Side-chain changes in a minibinder against an HPr-like phosphocarrier protein

The starting design was a 71-residue helical minibinder that lay with its second and third helices against a catabolite repression HPr-like phosphocarrier protein from Eubacteriales. All structures were models, and every statement about binding is a prediction from a computed interface score, not a measurement.

Target sequence: MIETPVVVKQEQGLDGRPIALLVQEASQYASKVYIHIDEKQINAKSIMGMMSLTLKEGETFTVVTEGEDEVKAAEGIKSFFSEDSK

Starting design: SNKEEKKKKAKEIAKKLMKEYLEANGKTDKSFSKGFKIVRDILKKQFDLDFEDLDDVFNELLPDFLKMMEQ

Predicted starting complex, target first:
């Protein structure tokens, strides 16, 4: 089990397409992938759960990955948040 | 099965509704989120599908929904 802290760097936050793309990224891994934010755990592979989120600039959350490829999953999800330059 | 047929019909209706919504309201991240939620609520009411089945339907639709944003 790996816990990876993340900070939302995007000035406009994350809503809409970025959330959908994150679900697709998470779904590529065999490991369980959860977003832990504000005392909640949300399955990152669930578009129904993830689309209920609105992530604002400066918000922090923890990505929790657990499984066979948990290291790759943690790196992939963290990289997703690091790649948004706009 | 009857559930699989429900999911198939739900996907067809969801694609039509989302396309119409985006055409009427624009292709922004805000309209994507609102459109998703509106379609979700319509499908939940019309098909009596539980959370897991709706989640399956929408996860399978994600590529189609994202493609609609590319125009």
């Amino acid at each position: 089990m790996i816990e990876t802290p993340v900070v939302v760097k995007q000035e406009q936050g994350l809503d809409g397409r970025p959330i959908a793309l994150l679900v697709q990224e998470a779904s590529q891994y065999a490991s369980k992938v959860y977003i832990h934010i504000d005392e909640k755990q949300i399955n990152a592979k669930s578009i129904m759960g993830m689309m209920s989120l609105t992530l604002k600039e400066g918000e922090t959350f923890t990505v929790v990955t657990e499984g066979e490829d948990e290291v790759k999953a943690a790196e992939g999800i963290k990289s997703f948040f690091s790649e948004d330059s706009k | 099965s009857n559930k699989e047929e429900k999911k198939k019909k739900a996907k067809e209706i969801a694609k039509k509704l989302m396309k119409e919504y985006l055409e009427a309201n624009g292709k922004t991240d805000k309209s994507f989120s609102k459109g998703f939620k509106i379609v979700r609520d319509i499908l939940k009411k019309q098909f009596d599908l539980d959370f897991e089945d709706l989640d399956d339907v929408f996860n399978e639709l994600l590529p189609d929904f994202l493609k609609m944003m590319e125009q």

In helix 2 of the binder, D29 and S33 hydrogen-bonded to the target's D15–R17 stretch, D29 also forming a salt bridge with R17, while F32 and F36 covered target M51. Binder F36, R40, F51, L54 and F58 surrounded target M48. In helix 3, D55 and N59 hydrogen-bonded to target K45–M48, L62 met target V23 and I47, and L66 and M69 lay against target R17. This design was the first template, the running best on which each variant was built.

1. F51L with D55M was computed to be strongly unfavorable. Binder D55 had hydrogen-bonded to target S46 and the backbone of I47 and M48, where a helix begins and exposed NH groups welcome a carboxylate. Methionine offered only nonpolar contact with M48, which the smaller L51 hardly reached. Either loss could have been responsible.

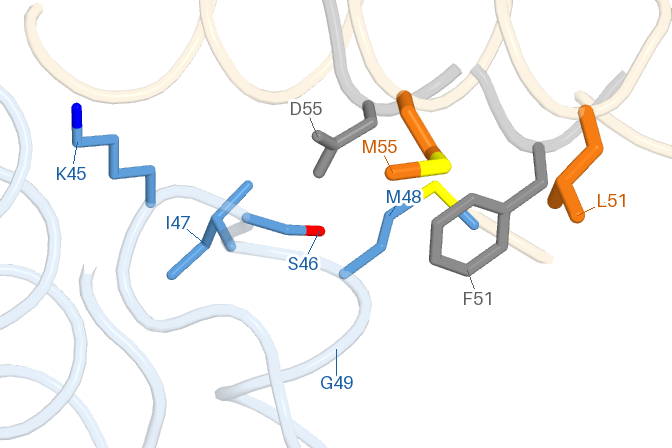
D55M and F51L near target S46, I47 and M48, with old side chains gray, new ones orange and target residues blue. Here and below, any dashes link polar atoms that lie close in one sampled model; the text counts only contacts that most of the models share.

2. R40Q, F58Q and M69R made predicted binding much weaker. Binder R40 and F58 had rested against target M48, and M69 against target R17. The variant could not be placed reliably, so its contacts were unknown. A polar group beside M48 and a positive charge beside R17 were both plausible liabilities.

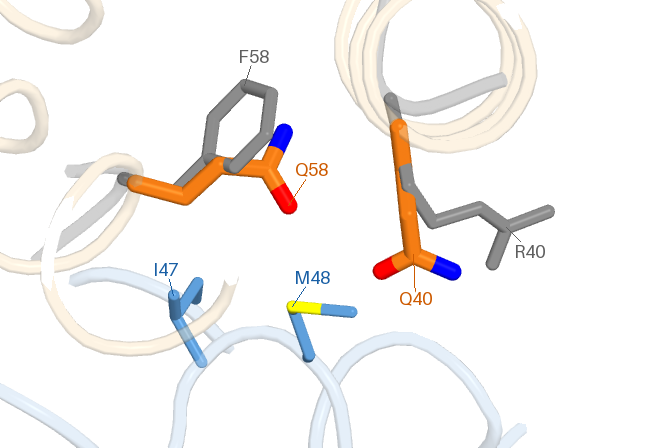
F58Q and R40Q beside target I47 and M48.

3. With L54F, F58Y and L66I, predicted affinity was far lower. Both new aromatics still met target M48, and binder I66 added target A20 and Q24 to the leucine's contacts with R17 and L21. The contacts did not explain the drop, though extra bulk around M48 may have fitted poorly.

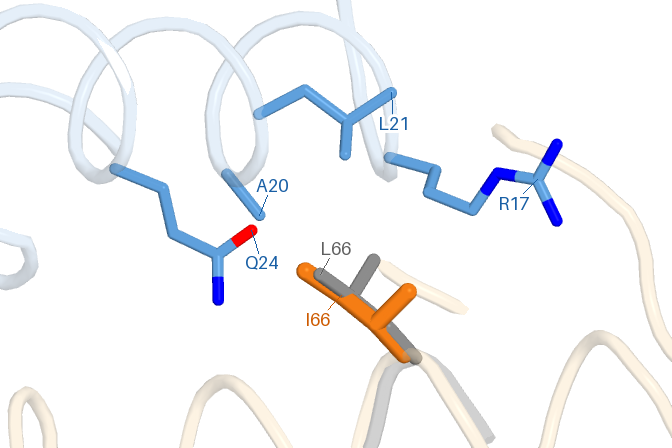
L66I among target R17, A20, L21 and Q24.

4. E5M, R40V and F47Y were predicted to be tolerated, with about the same score, and were not carried forward. Binder positions 5 and 47 had no consistent target contact before or after. V40 only grazed target M48, and binder F58 lost its contact there, so the long arginine seemed dispensable.

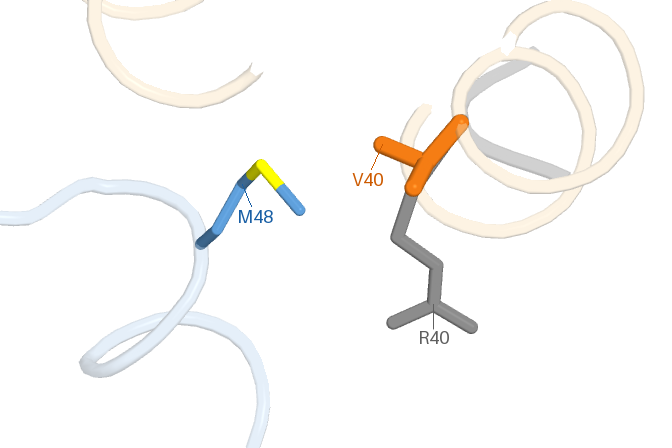
R40V next to target M48.

5. R40V with L62I was superior by the score and became the template. V40 again only brushed target M48, while the branched I62 kept the leucine's contacts with target V23 and I47 and added Q24. Isoleucine may have fitted this largely nonpolar patch more snugly, although neither change was tried alone.

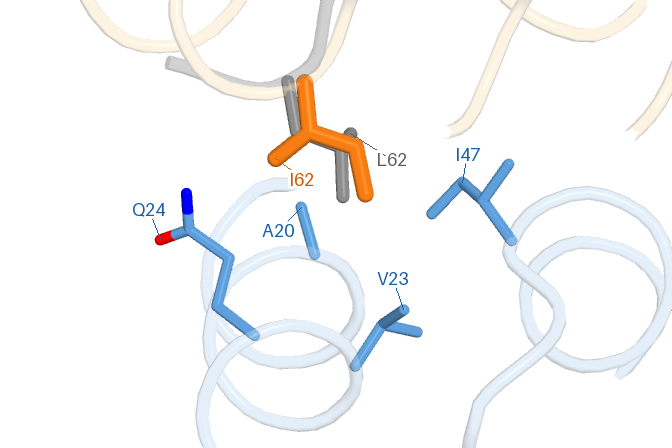
L62I facing target A20, V23, Q24 and I47.

6. F36L, V40L and N59T were predicted to be severely damaging. Binder F36 had spanned target I47, M48 and M51, but leucine reached only M51. T59 kept the hydrogen bond to the target I47 backbone but lost the packing, and binder D29 and S33 each lost a backbone hydrogen bond. Closer contact between L40 and target M48 evidently did not compensate.

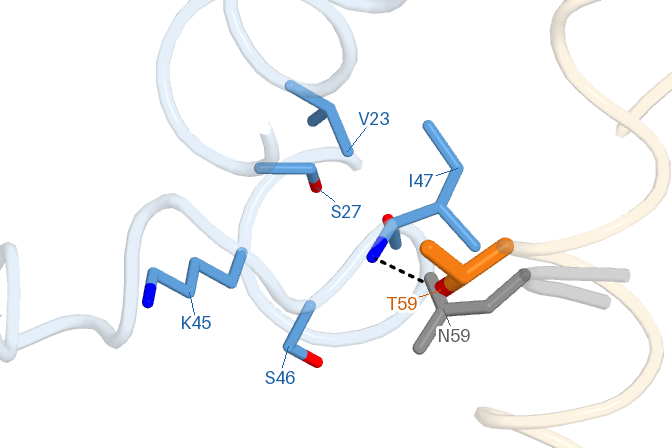
N59T near target V23, K45, S46 and I47.

7. Predicted binding was far weaker with D29Q, D55S and N59M, and the model gave no trustworthy arrangement of the complex. The original side chains had bonded to target R17 and to the S46–M48 segment. Removing two carboxylates and an amide probably undermined both polar anchors at once.

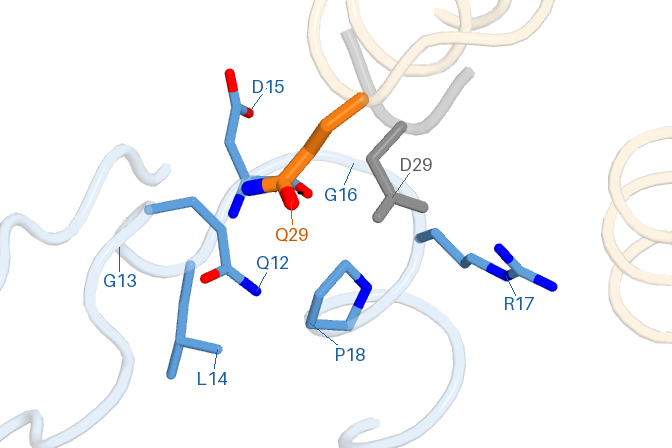
D29Q beside the target stretch from Q12 to P18.

8. D29E with F32L left predicted affinity essentially unchanged, and the template stayed. Glutamate preserved the salt bridge and backbone hydrogen bond to target R17 and added contact with D15. Binder L32 kept target G16 and R17 but lost A20 and M51. Either both changes were mild or their effects offset each other.

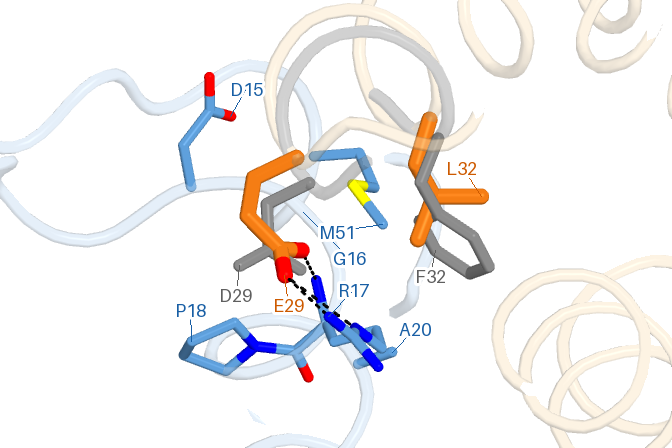
D29E and F32L near target D15, G16, R17, A20 and M51.

9. S33I and F51L were markedly inferior by the score. The hydroxyl of binder S33 had bonded to target D15 and the G16 backbone, whereas isoleucine could only lean on them, putting hydrocarbon beside a charge. Binder L51 also drew back from target M48, so both ends of the interface gave something up.

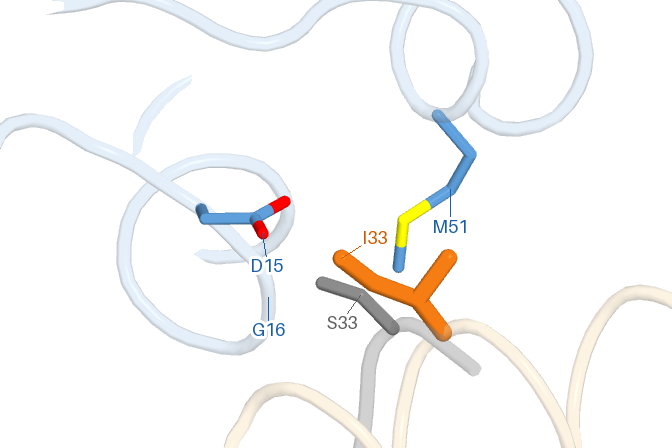
S33I beside target D15, G16 and M51.

10. The pair F51I and L54V was computed to be unfavorable. Binder V54 still met target M48, but I51 made only faint contact where the phenyl ring had rested. Shrinking two neighbors together probably loosened the enclosure around that flexible methionine.

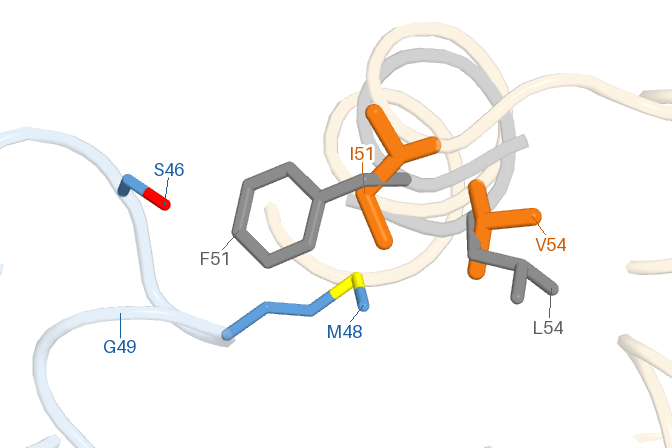
F51I and L54V near target S46, M48 and G49.

11. F51Y, D55N and P63A gave lower predicted affinity. Binder Y51 stayed on target M48 and gained a hydrogen bond to S46, while position 63 remained marginal to target Q24. N55 kept the aspartate's hydrogen bonds but lost its charge and its packing against M48, hinting that a neutral amide caps this helix less well.

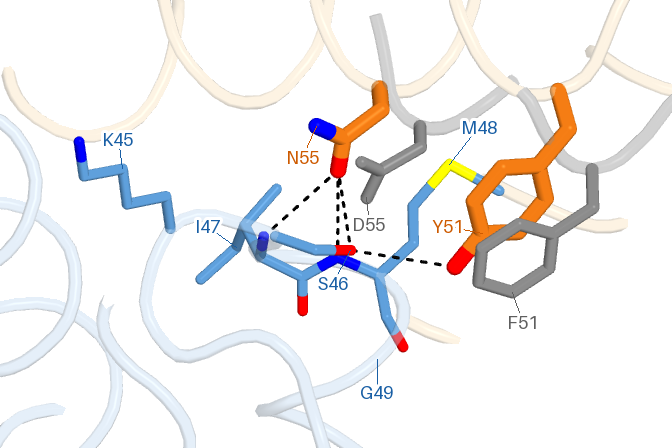
D55N and F51Y around target S46, I47 and M48.

12. F32M with F36P was predicted to be highly damaging. Binder M32 lost target A20 and M51, and P36 kept just a trace of contact with M51. The links from binder D29 to target R17 and from S33 to target G16 vanished too. Proline lacks a backbone NH and may have distorted helix 2, besides removing a large ring.

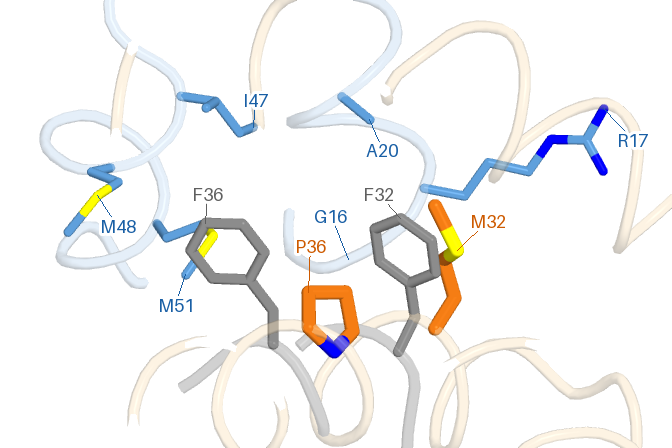
F32M and F36P opposite target R17, A20, I47, M48 and M51.

13. For F36P with M69Q, predicted binding was much weaker. Binder Q69 still lay against target R17, and E70 gained a salt bridge to it. However, P36 again gave up target I47 and M48, and D29 again lost its bonds to R17. The repeated pattern pointed to the proline.

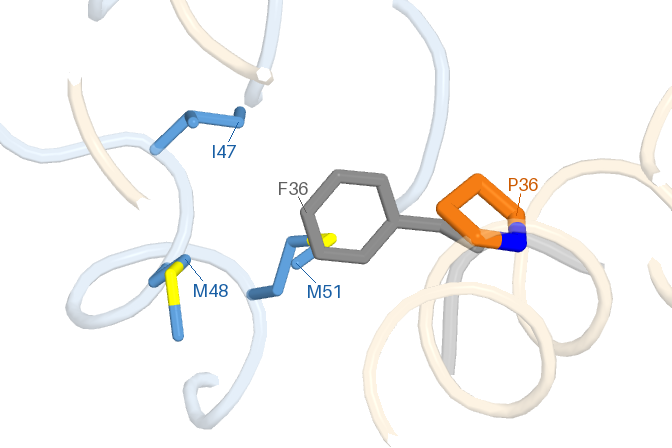
F36P facing target I47, M48 and M51.

14. S33A, F51L and D55E were inferior by the score. Binder A33 could not hydrogen-bond to target D15 or G16, and L51 left the interface. E55 kept the charge and the bond to target S46 but missed the I47 and M48 backbone, suggesting that the extra methylene put the carboxylate out of register.

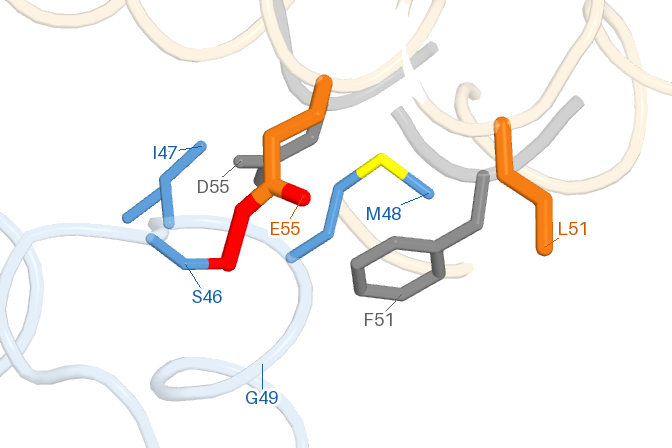
D55E and F51L beside target S46, I47, M48 and G49.

15. Predicted affinity fell steeply with F36A and F51L. Binder A36 retained only target M51, L51 scarcely reached target M48, and F32 slipped off M51. New contacts from binder K37 to target M51 and from I62 to target A20 apparently could not replace two aromatic faces around M48.

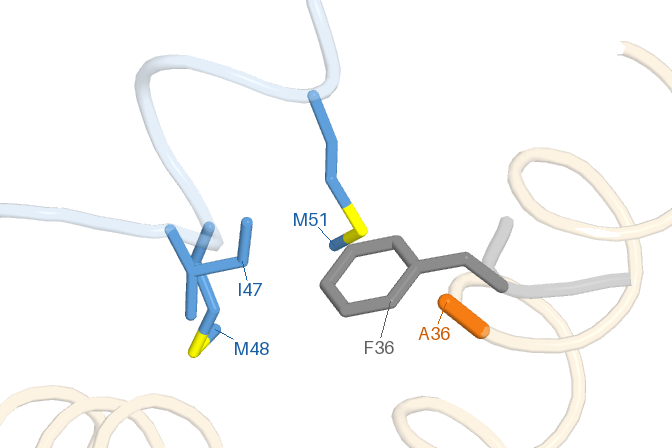
F36A opposite target I47, M48 and M51.

16. F51W with D55F was computed to be very unfavorable. Binder W51 maintained contact with target M48, but F55 lay against target K45 and S46 with none of the aspartate's hydrogen bonds. Binder F36 also lost M48. The larger rings probably crowded a site that needed a small acceptor.

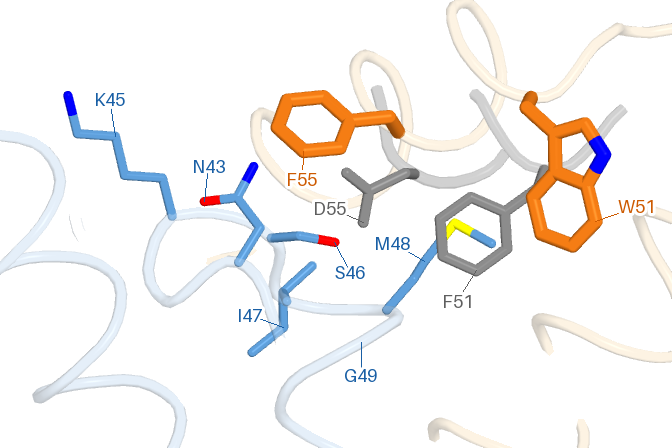
D55F and F51W near target K45, S46, I47 and M48.

17. D29L and F58N weakened predicted binding greatly. Binder L29 touched target R17 without a salt bridge or hydrogen bond, and the small, polar N58 only skimmed target I47 and M48. Binder F32, F36 and M69 lost contacts as well, consistent with a general loosening.

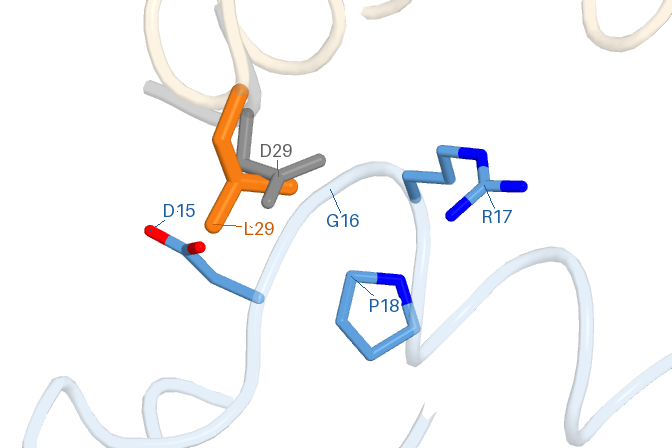
D29L beside target D15, G16, R17 and P18.

18. D29S, I62L and P63E were predicted to be damaging. Binder S29 bonded to target D15 and the R17 backbone but could not form the salt bridge, and S33 lost its bond to D15. E63 stayed peripheral. L62 met the same target residues as isoleucine, including Q24, so reaching Q24 was not unique to the branched side chain.

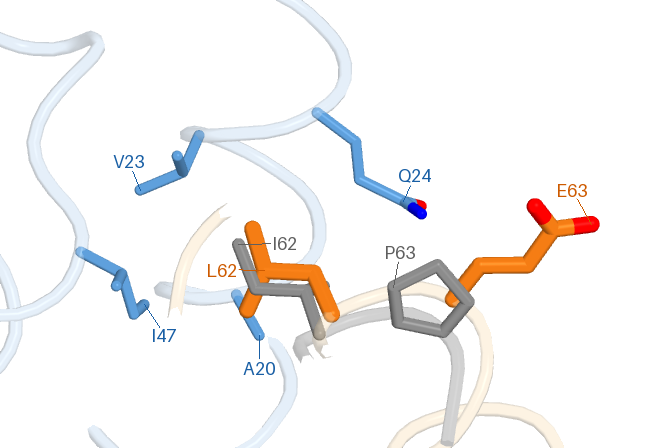
I62L and P63E near target A20, V23, Q24 and I47.

19. With E5M, V39T and E70D, predicted affinity was higher, and the variant became the template. Binder positions 5 and 39 had no lasting target contact in either form, while D70 came just within reach of target R17. A nearby negative charge might have helped, but the contacts did not account for the gain.

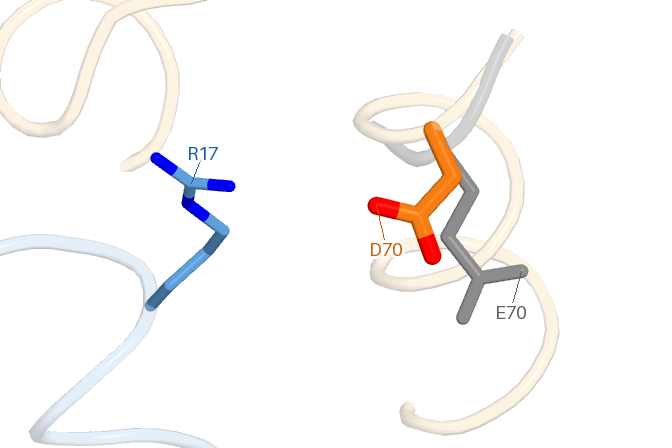
E70D near target R17.

That last variant was the best overall, with a confidently modelled interface and stronger predicted binding than the start. It carried E5M, V39T, R40V, L62I and E70D. Binder D29 kept its hydrogen bond to the target R17 backbone, although the salt bridge was absent from this model.

Final design: SNKEMKKKKAKEIAKKLMKEYLEANGKTDKSFSKGFKITVDILKKQFDLDFEDLDDVFNELIPDFLKMMDQ

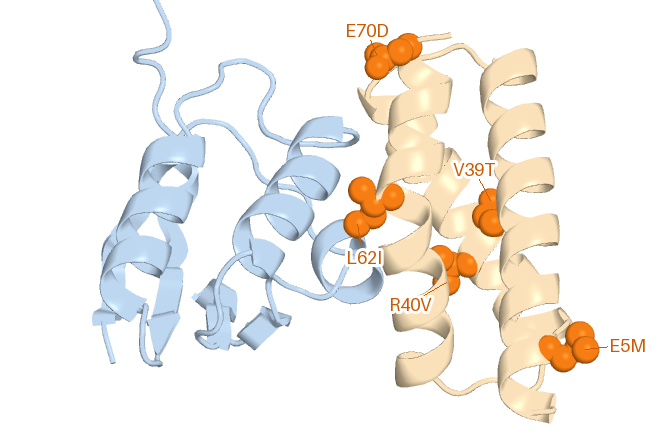
The final complex, with the target pale blue, the binder pale orange and side chains that differ from the start as orange spheres.

Since changes always came in groups, the preferences at single positions remain inferences. The predictions favored a nonpolar enclosure for target M48, built from binder F36, F51, L54 and F58, with F36 also covering target I47 and M51. Valine sufficed at binder position 40, leucine was tolerated at 32 alongside D29E, and isoleucine suited 62 against target V23 and I47. On either side they favored short polar groups: binder D55 and N59 for target K45–M48, and S33 with an acidic residue at 29 for target D15–R17. They argued against proline or smaller side chains at 36, against resizing the residues at 51, 54 and 58 or making them polar, and against trading the polar anchors for hydrophobic bulk.